A tyrosine on a strand of 50S ribosomal protein L25 from Buchnera aphidicola is the landmark of this site. Just after it comes a loop of glycine, proline and lysine residues, and nearby strands add histidines and aliphatic side chains. The binder is a nanobody, numbered sequentially along its chain rather than by an antibody scheme. All structures and binding effects here are computed predictions, and none is an experimental result.

Target sequence: MIIIYGEERIHTGKSASRRLRKNNNQIPSIIYGPKKPILHISLDHNTVFHLQQNNNFNNCLLTIKIAHKSYVVSVHAVQRHCFKKKILHIDFLYQ

Starting nanobody: DVQLQASGGGSVQAGGSLRLSCVASQNLGSDIPMGWYRQVPGSQRERVALIQDDEKVYAGSVEGRFTISRDNAKNSIYLQMNNLKPEDSAVYYCRADDSKTYWGQGTQVTVSS

Predicted starting complex, target first:
Amino acid sequence: MIIIYGEERIHTGKSASRRLRKNNNQIPSIIYGPKKPILHISLDHNTVFHLQQNNNFNNCLLTIKIAHKSYVVSVHAVQRHCFKKKILHIDFLYQ
Amino acid sequence: DVQLQASGGGSVQAGGSLRLSCVASQNLGSDIPMGWYRQVPGSQRERVALIQDDEKVYAGSVEGRFTISRDNAKNSIYLQMNNLKPEDSAVYYCRADDSKTYWGQGTQVTVSS
Repeated sequence: MIIIYGEERIHTGKSASRRLRKNNNQIPSIIYGPKKPILHISLDHNTVFHLQQNNNFNNCLLTIKIAHKSYVVSVHAVQRHCFKKKILHIDFLYQ
Repeated sequence: DVQLQASGGGSVQAGGSLRLSCVASQNLGSDIPMGWYRQVPGSQRERVALIQDDEKVYAGSVEGRFTISRDNAKNSIYLQMNNLKPEDSAVYYCRADDSKTYWGQGTQVTVSS
């Protein structure tokens, strides 16, 4: 079971996402699914980048821990920079 | 099973507009996420827009130019695409995440410079 620690985002949108990537090397992400609210989060880029290279990250269940809560999710979509080795955004599906 | 039928694609010059439609074969509640994805040959599909209840989420590359909307009475979602650019050229697919993930067949959008 892969465990990733994240933080809930207060400020979202294009400008906040650019600052998050640039200043904090974080990946803006969302968790969504039927009958549950969209949760906006951030994850450490280097942690996720390493996991996807050495694990079946995109094809397995993950646990995302945010403060005292845990969410079991799967990777639903990944948005990557077209030229850089950089993950821009991840969509997760609640499980 | 739910069938999703996407339409509205076509050819347009840069700066133009198109409106995509996706009709579901049965009523899906507003709390079921639905969205638009696009794919260029040789690349992975990317999420363009998502709608769930009253919340809308867009890819950064289309924010401010594209608008997703939902008409529950018609079991439909739409994507209004304004100020189109050649890099928006792709096959656009609609998706619904109910008890299963359902995909539409795709509709081609081609933007010429």

At the start, CDR1 lies along target residues Y32 to K35, CDR2 reaches from Y32 to I38 and H40, and CDR3 meets H76 and L93. In the binder's framework, Y37 hydrogen bonds to target Y32, R47 forms a salt bridge with target D91, and the G60 backbone hydrogen bonds to target K14. This nanobody is the current lead, and all replacements are in the binder.

The first design is Q52E/E55V/A59L, in CDR2. Q52 hydrogen bonds to the backbone of target G33 and K36 and rests on I38, E55 touches I38 and hydrogen bonds to H40, and A59 has no steady contact. The predicted effect is strongly negative. No reliable pose emerges. Glutamate lacks glutamine's hydrogen bond donor and valine has no polar group, so lost bonds are a plausible cause, though the replacements cannot be judged separately.

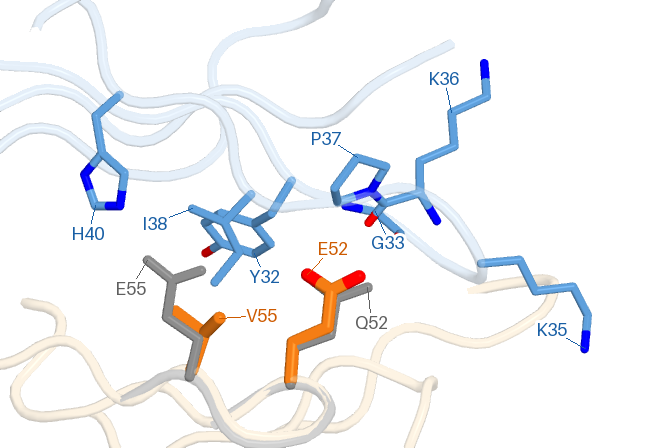
Q52E and E55V laid onto the earlier pose near target G33, K36, I38 and H40, with old side chains gray, new ones orange and target residues blue. In every panel, a dashed line is a polar contact in that particular model; the text counts only contacts that most of the models share.

Next comes D31S/D53N/T101S. D31 lies against target K35, with a salt bridge and a backbone-to-backbone hydrogen bond. D53 has no steady partner, and T101 grazes target H76. The predicted effect is positive, and this design becomes the current lead. S31 keeps the packing and backbone bond without the salt bridge, N53 and S101 add no contacts, and binder D97 stops packing on H76. The contacts do not explain the gain.

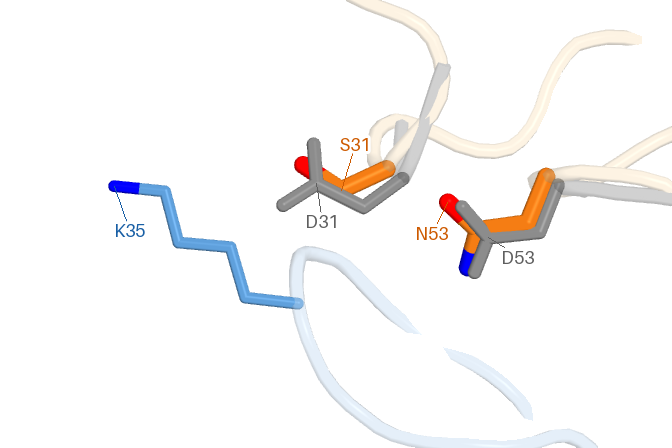
D31S and D53N, shown with target K35.

P33T/L50K/E55G changes both residues that pack on target Y32. Binder P33 also covers target G33 and P34, while E55 meets I38 and H40. The predicted effect is sharply negative. The complex has no dependable pose. Loosening CDR1, putting a charge against the aromatic ring and deleting the side chain that reaches H40 could each contribute.

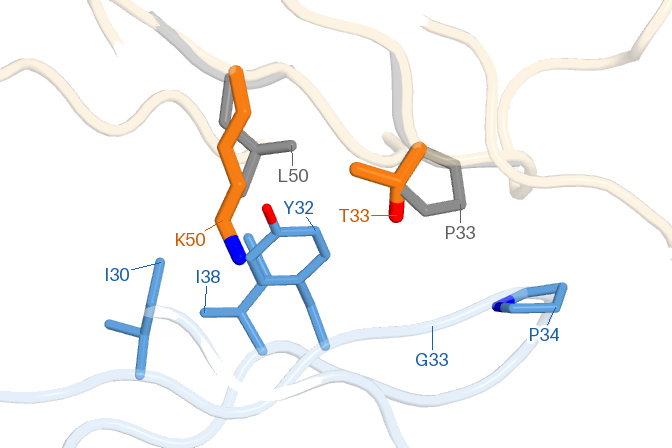
P33T and L50K laid onto the earlier pose, beside target Y32, G33, P34 and I38.

In P33S/V57I/D97N, the same proline is replaced along with V57, which brushes target I30, I38 and H40, and D97, which hydrogen bonds to target H76 and packs on L93. Together they have a strongly negative predicted effect. The binding position becomes uncertain, and with three regions changed, this design alone cannot locate the cause.

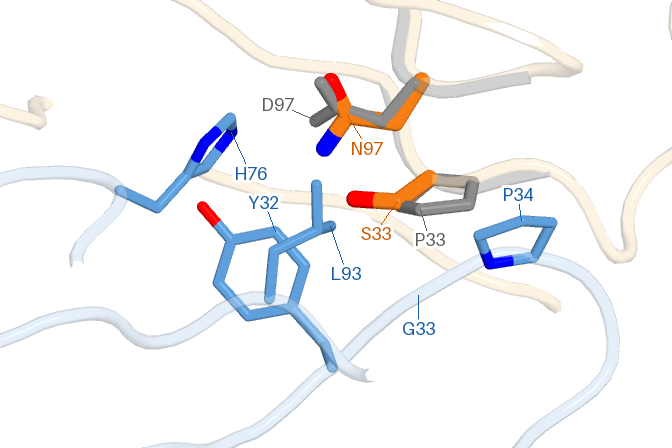
D97N and P33S laid onto the earlier pose, with target Y32, G33, P34, H76 and L93.

P33S is then made alone, removing the ring that sits on target Y32, G33 and P34. Its predicted effect is also strongly negative. Again there is no trustworthy pose, so this replacement could account for the previous result without implicating V57I or D97N. Proline probably supplies both a compact nonpolar surface and a restrained backbone, and serine offers neither.

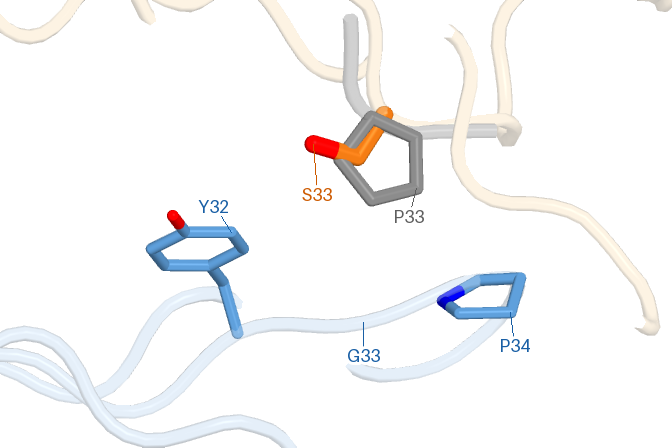
P33S beside target Y32, G33 and P34.

S31D returns the original aspartate to a position where serine packs on target K35 and shares a backbone hydrogen bond with it. The predicted effect is neutral, and the current lead keeps S31. Aspartate makes the same contacts as serine, and the starting salt bridge does not reappear. Either small residue seems to serve, which suggests that the earlier gain owes more to D53N, T101S or their combination.

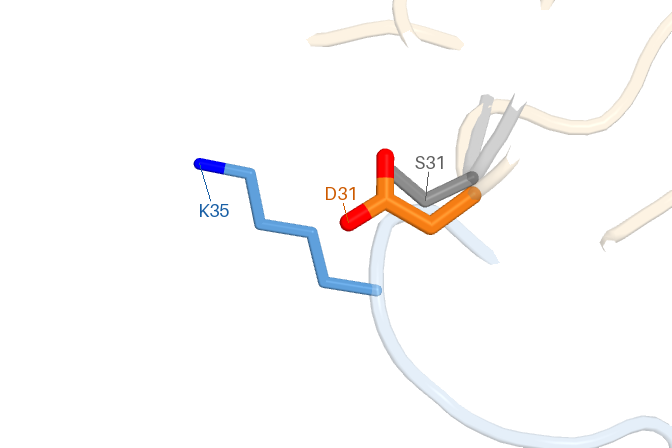
S31D next to target K35.

S31Y/L50A/V57S enlarges the residue on target K35 and shrinks two others: L50, which lies on target Y32, and V57, at the edge of I30, I38 and H40. A large negative effect is predicted. No pose can be assigned with confidence. Trimming two aliphatic side chains may leave the nonpolar patch poorly covered, and the new tyrosine may crowd the loop, but neither idea is tested separately.

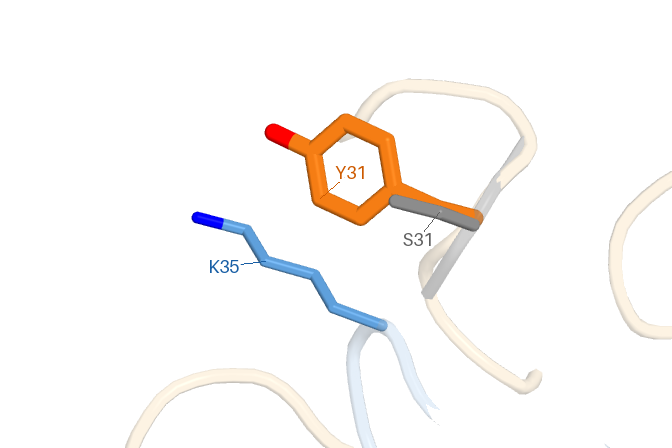
S31Y laid onto the earlier pose, beside target K35.

Q52R replaces the glutamine that bonds to the backbone of target G33 and K36 and leans on I38. The predicted effect is heavily negative. This change alone leaves the nanobody without a well-defined pose. Arginine can donate hydrogen bonds, but it is longer, cannot accept them through its side chain, and brings positive charge toward target K35 and K36. The loop appears to suit the reach and neutrality of an amide.

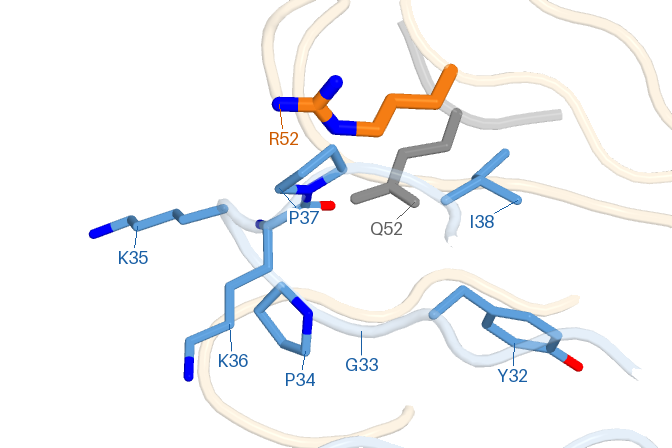
Q52R against the target stretch from Y32 to I38.

In CDR3, D97G removes the side chain that hydrogen bonds to target H76 and packs on L93. Here the predicted effect is strongly negative. The modelled complex no longer has a reliable arrangement. Glycine can make neither side-chain contact and adds backbone freedom, so CDR3 probably loses both its hold on the target and some of its shape.

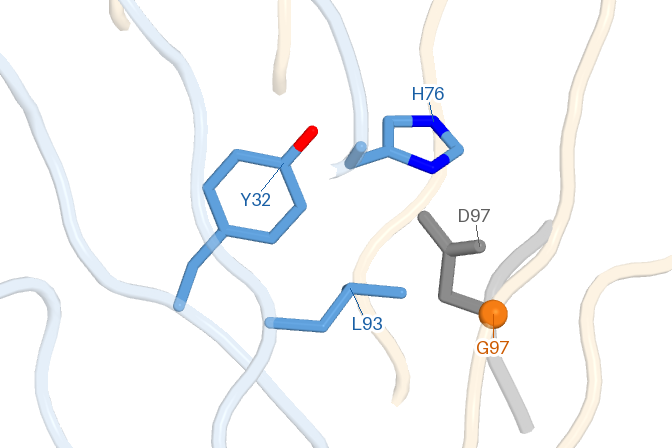
D97G with target Y32, H76 and L93.

Its neighbor is changed in D98N, where the aspartate only skims target P34. The predicted effect is negative. Asparagine makes the same faint contact, so the contacts offer no explanation. Since the two side chains are similar in shape, the negative charge may matter, perhaps through longer-range attraction to the target's lysine-bearing loop.

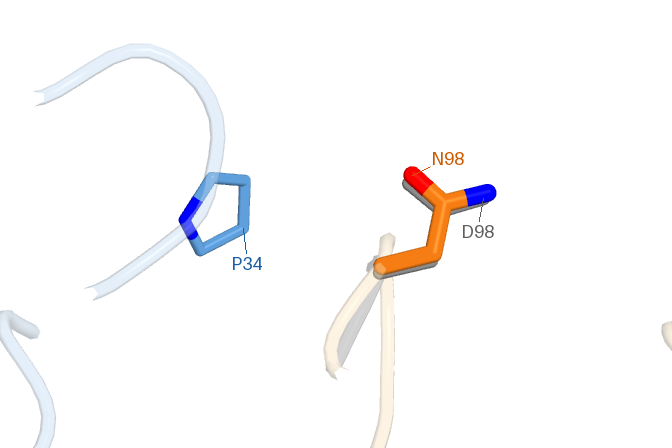
D98N near target P34.

L50Y puts an aromatic ring where leucine packs against target Y32. The predicted effect proves strongly negative. No convincing pose is found. Two tyrosines can stack when there is room, but the space beside target Y32, I30 and I38 may fit a branched aliphatic group better than a long, rigid ring with a polar tip.

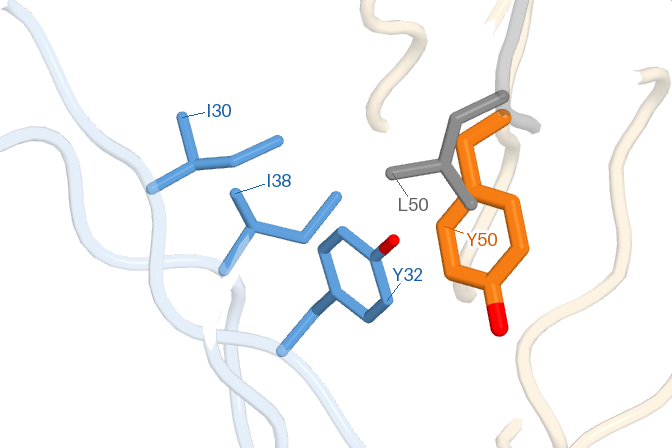
L50Y among target I30, Y32 and I38.

Q52P/R95Y/S101N spans CDR2 and CDR3. Q52 bonds to the target loop's backbone, R95 packs on and hydrogen bonds to target H76, and S101 lightly touches that histidine. The combination has a large negative predicted effect. Its pose is unresolved. Proline cannot reproduce the glutamine's hydrogen bonds and may distort CDR2, which makes it a suspect, though the CDR3 replacements may share the cost.

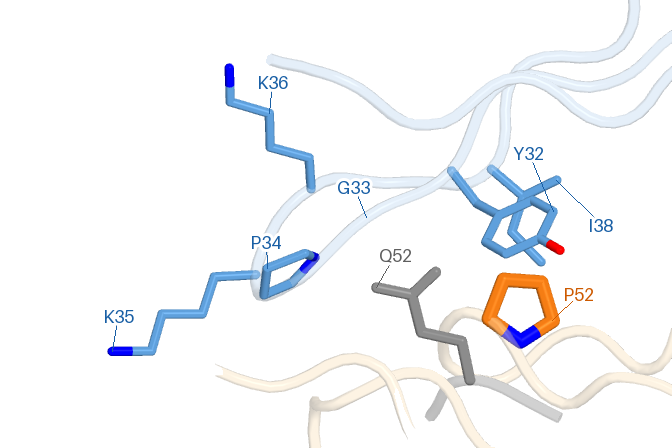
Q52P laid onto the earlier pose, near target G33, K36 and I38.

V57L adds one carbon to a residue in marginal contact with target I30, I38 and H40. The predicted effect is strongly negative. A pose is retained, and leucine actually packs on I38 and H40, so closer contact does not mean a better design. The longer side chain may compete with binder E55 for that surface, or valine may better support the local strand, but the contacts do not settle the cause.

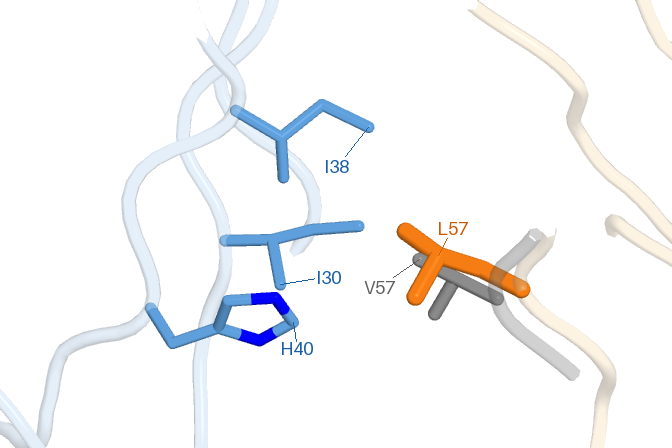
V57L facing target I30, I38 and H40.

P33M/R95K/D97T replaces the proline on target Y32, G33 and P34, together with both residues that hydrogen bond to target H76. For this set the predicted effect is severely negative. No dependable pose remains. Positions 33 and 97 have each been sensitive to a single replacement, so the result says little about lysine at position 95.

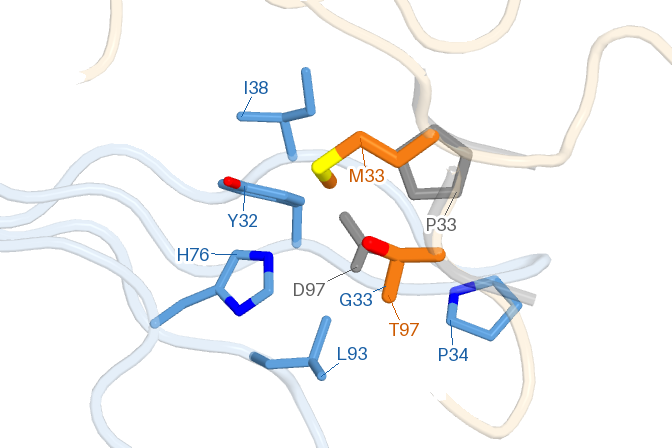
P33M and D97T laid onto the earlier pose, with target Y32, P34, H76 and L93.

R95Q shortens and neutralizes the arginine that packs on and hydrogen bonds to target H76. The predicted effect is positive, and Q95 is carried into the current lead. Glutamine makes only glancing contact with H76, while binder D97 regains its packing on the histidine. Removing a bulky, charged neighbor may let D97 settle more closely, which would make the arginine's hydrogen bond worth less than the room it took.

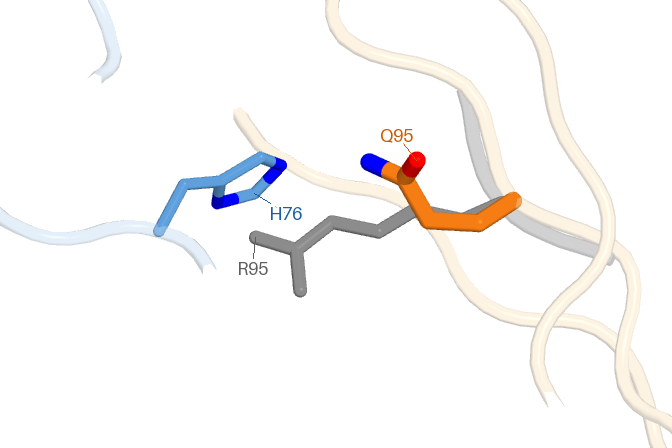
R95Q beside target H76.

A59I enlarges an alanine that just reaches target Q79. This has a positive predicted effect and joins the current lead. Isoleucine packs on Q79, although the hydrogen bond from binder Y37 to target Y32 disappears. The larger nonpolar group probably covers surface that alanine left open. Leucine was tried here only alongside Q52E and E55V, so that earlier loss is not evidence against a larger residue.

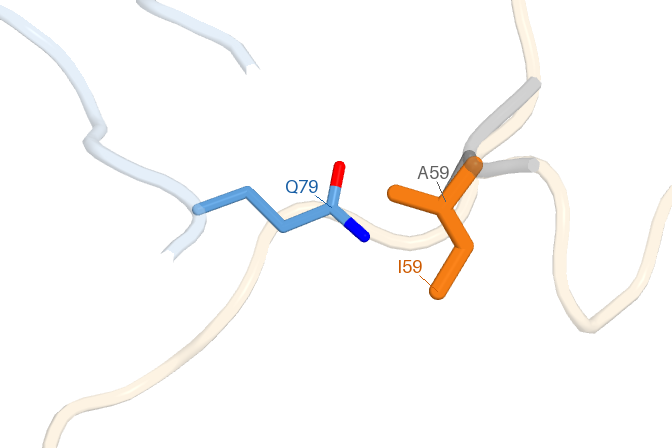
A59I beside target Q79.

S99T adds a methyl group to a CDR3 residue with no steady target contact. The predicted effect is essentially nil, so S99 stays. Threonine finds no partner either, and although binder L50 now also packs on target I38, no benefit follows. A conservative change away from the target surface appears to be tolerated.

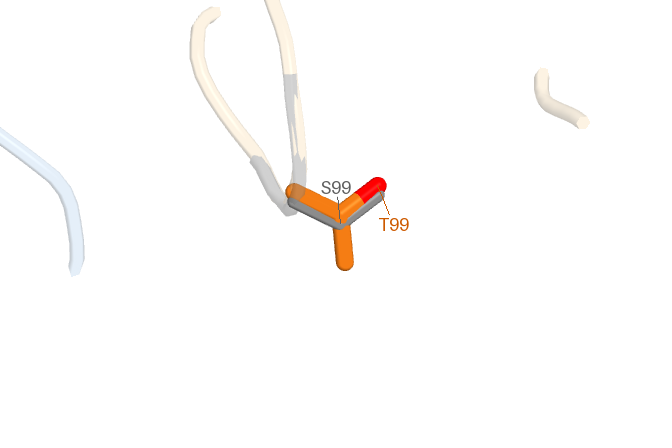
S99T, with no target residue close enough to be drawn.

D97M puts a flexible nonpolar chain in place of the aspartate that hydrogen bonds to target H76 and packs on H76 and L93. The predicted effect is negative. Methionine keeps L93 and reaches target P34 but gives up H76. Elsewhere, binder P33 gains packing on P34 and binder Y37 hydrogen bonds to H76. Unlike glycine, methionine preserves a pose, which suggests that packing supplies part of this position's value and the aspartate's polar contact supplies more.

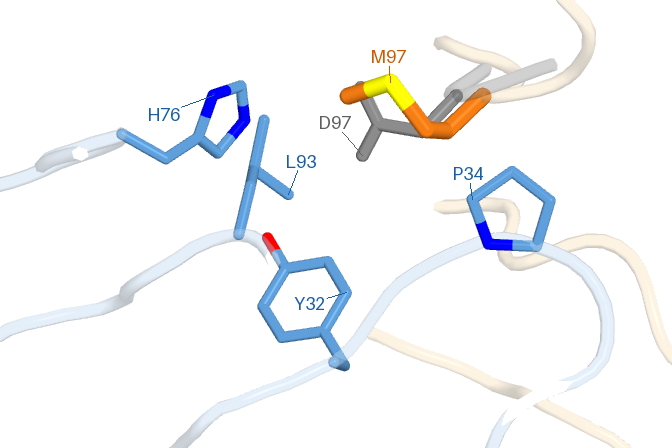
D97M among target Y32, P34, H76 and L93.

L50W/I59Q/D98I changes the leucine on target Y32, the isoleucine on target Q79 and the aspartate that skims target P34. The predicted effect is strongly negative. The pose cannot be placed reliably. A bulky ring at position 50 and loss of charge at position 98 both echo unfavorable single replacements, while the part played by I59Q is unknown.

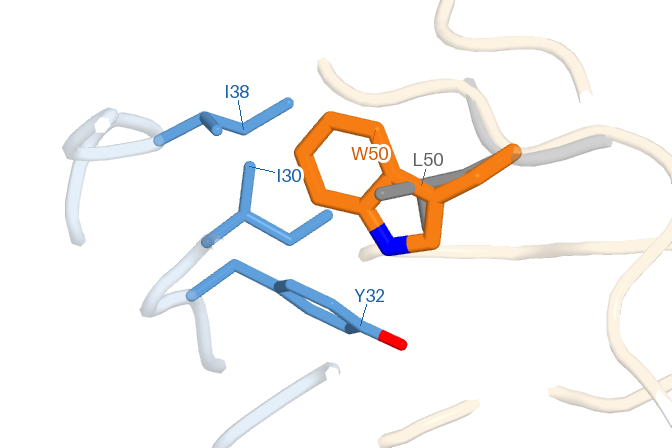
L50W laid onto the earlier pose, with target I30, Y32 and I38.

The best design overall is the current lead, carrying D31S/D53N/A59I/R95Q/T101S. Its predicted effect relative to the start is strongly positive, and its interface is modelled with confidence.

Final nanobody: DVQLQASGGGSVQAGGSLRLSCVASQNLGSSIPMGWYRQVPGSQRERVALIQNDEKVYIGSVEGRFTISRDNAKNSIYLQMNNLKPEDSAVYYCQADDSKSYWGQGTQVTVSS

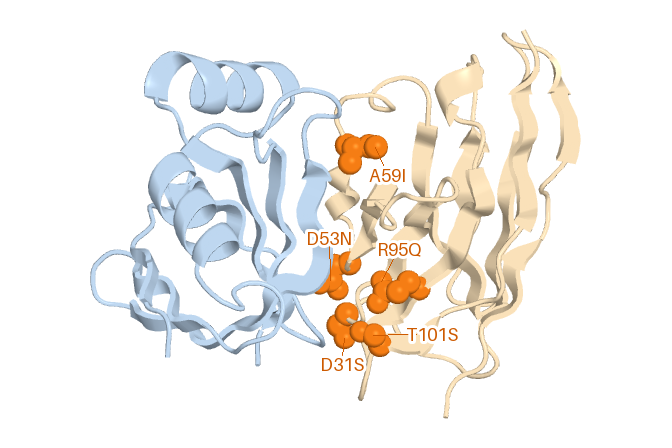
The final complex, with the target pale blue, the binder pale orange and the side chains that differ from the start as orange spheres.

The predictions favor a close fit around target Y32 and the adjoining loop: binder P33 and the aliphatic L50 on the tyrosine, and the neutral amide of Q52 on the backbone of target G33 and K36. Binder I32 rests on target P34, and either serine or aspartate serves at position 31, whose backbone bonds to target K35. At target H76 and L93, the preference is for aspartate at binder position 97, with glutamine rather than arginine at 95. Isoleucine at binder position 59 suits target Q79. The best design also keeps binder E55 on target I38 and H40, R47 on target D91 and G60 on target K14, though none is tested alone, and it retains the jointly introduced N53 and S101.

The predictions argue against replacing binder P33, putting an aromatic ring at 50 or arginine at 52, lengthening V57 to leucine, and removing the aspartate at 97 or 98. On this target, extra contact is not favored for its own sake, and a hydrogen bond or salt bridge can be given up when the fit around Y32, the loop and H76 is preserved.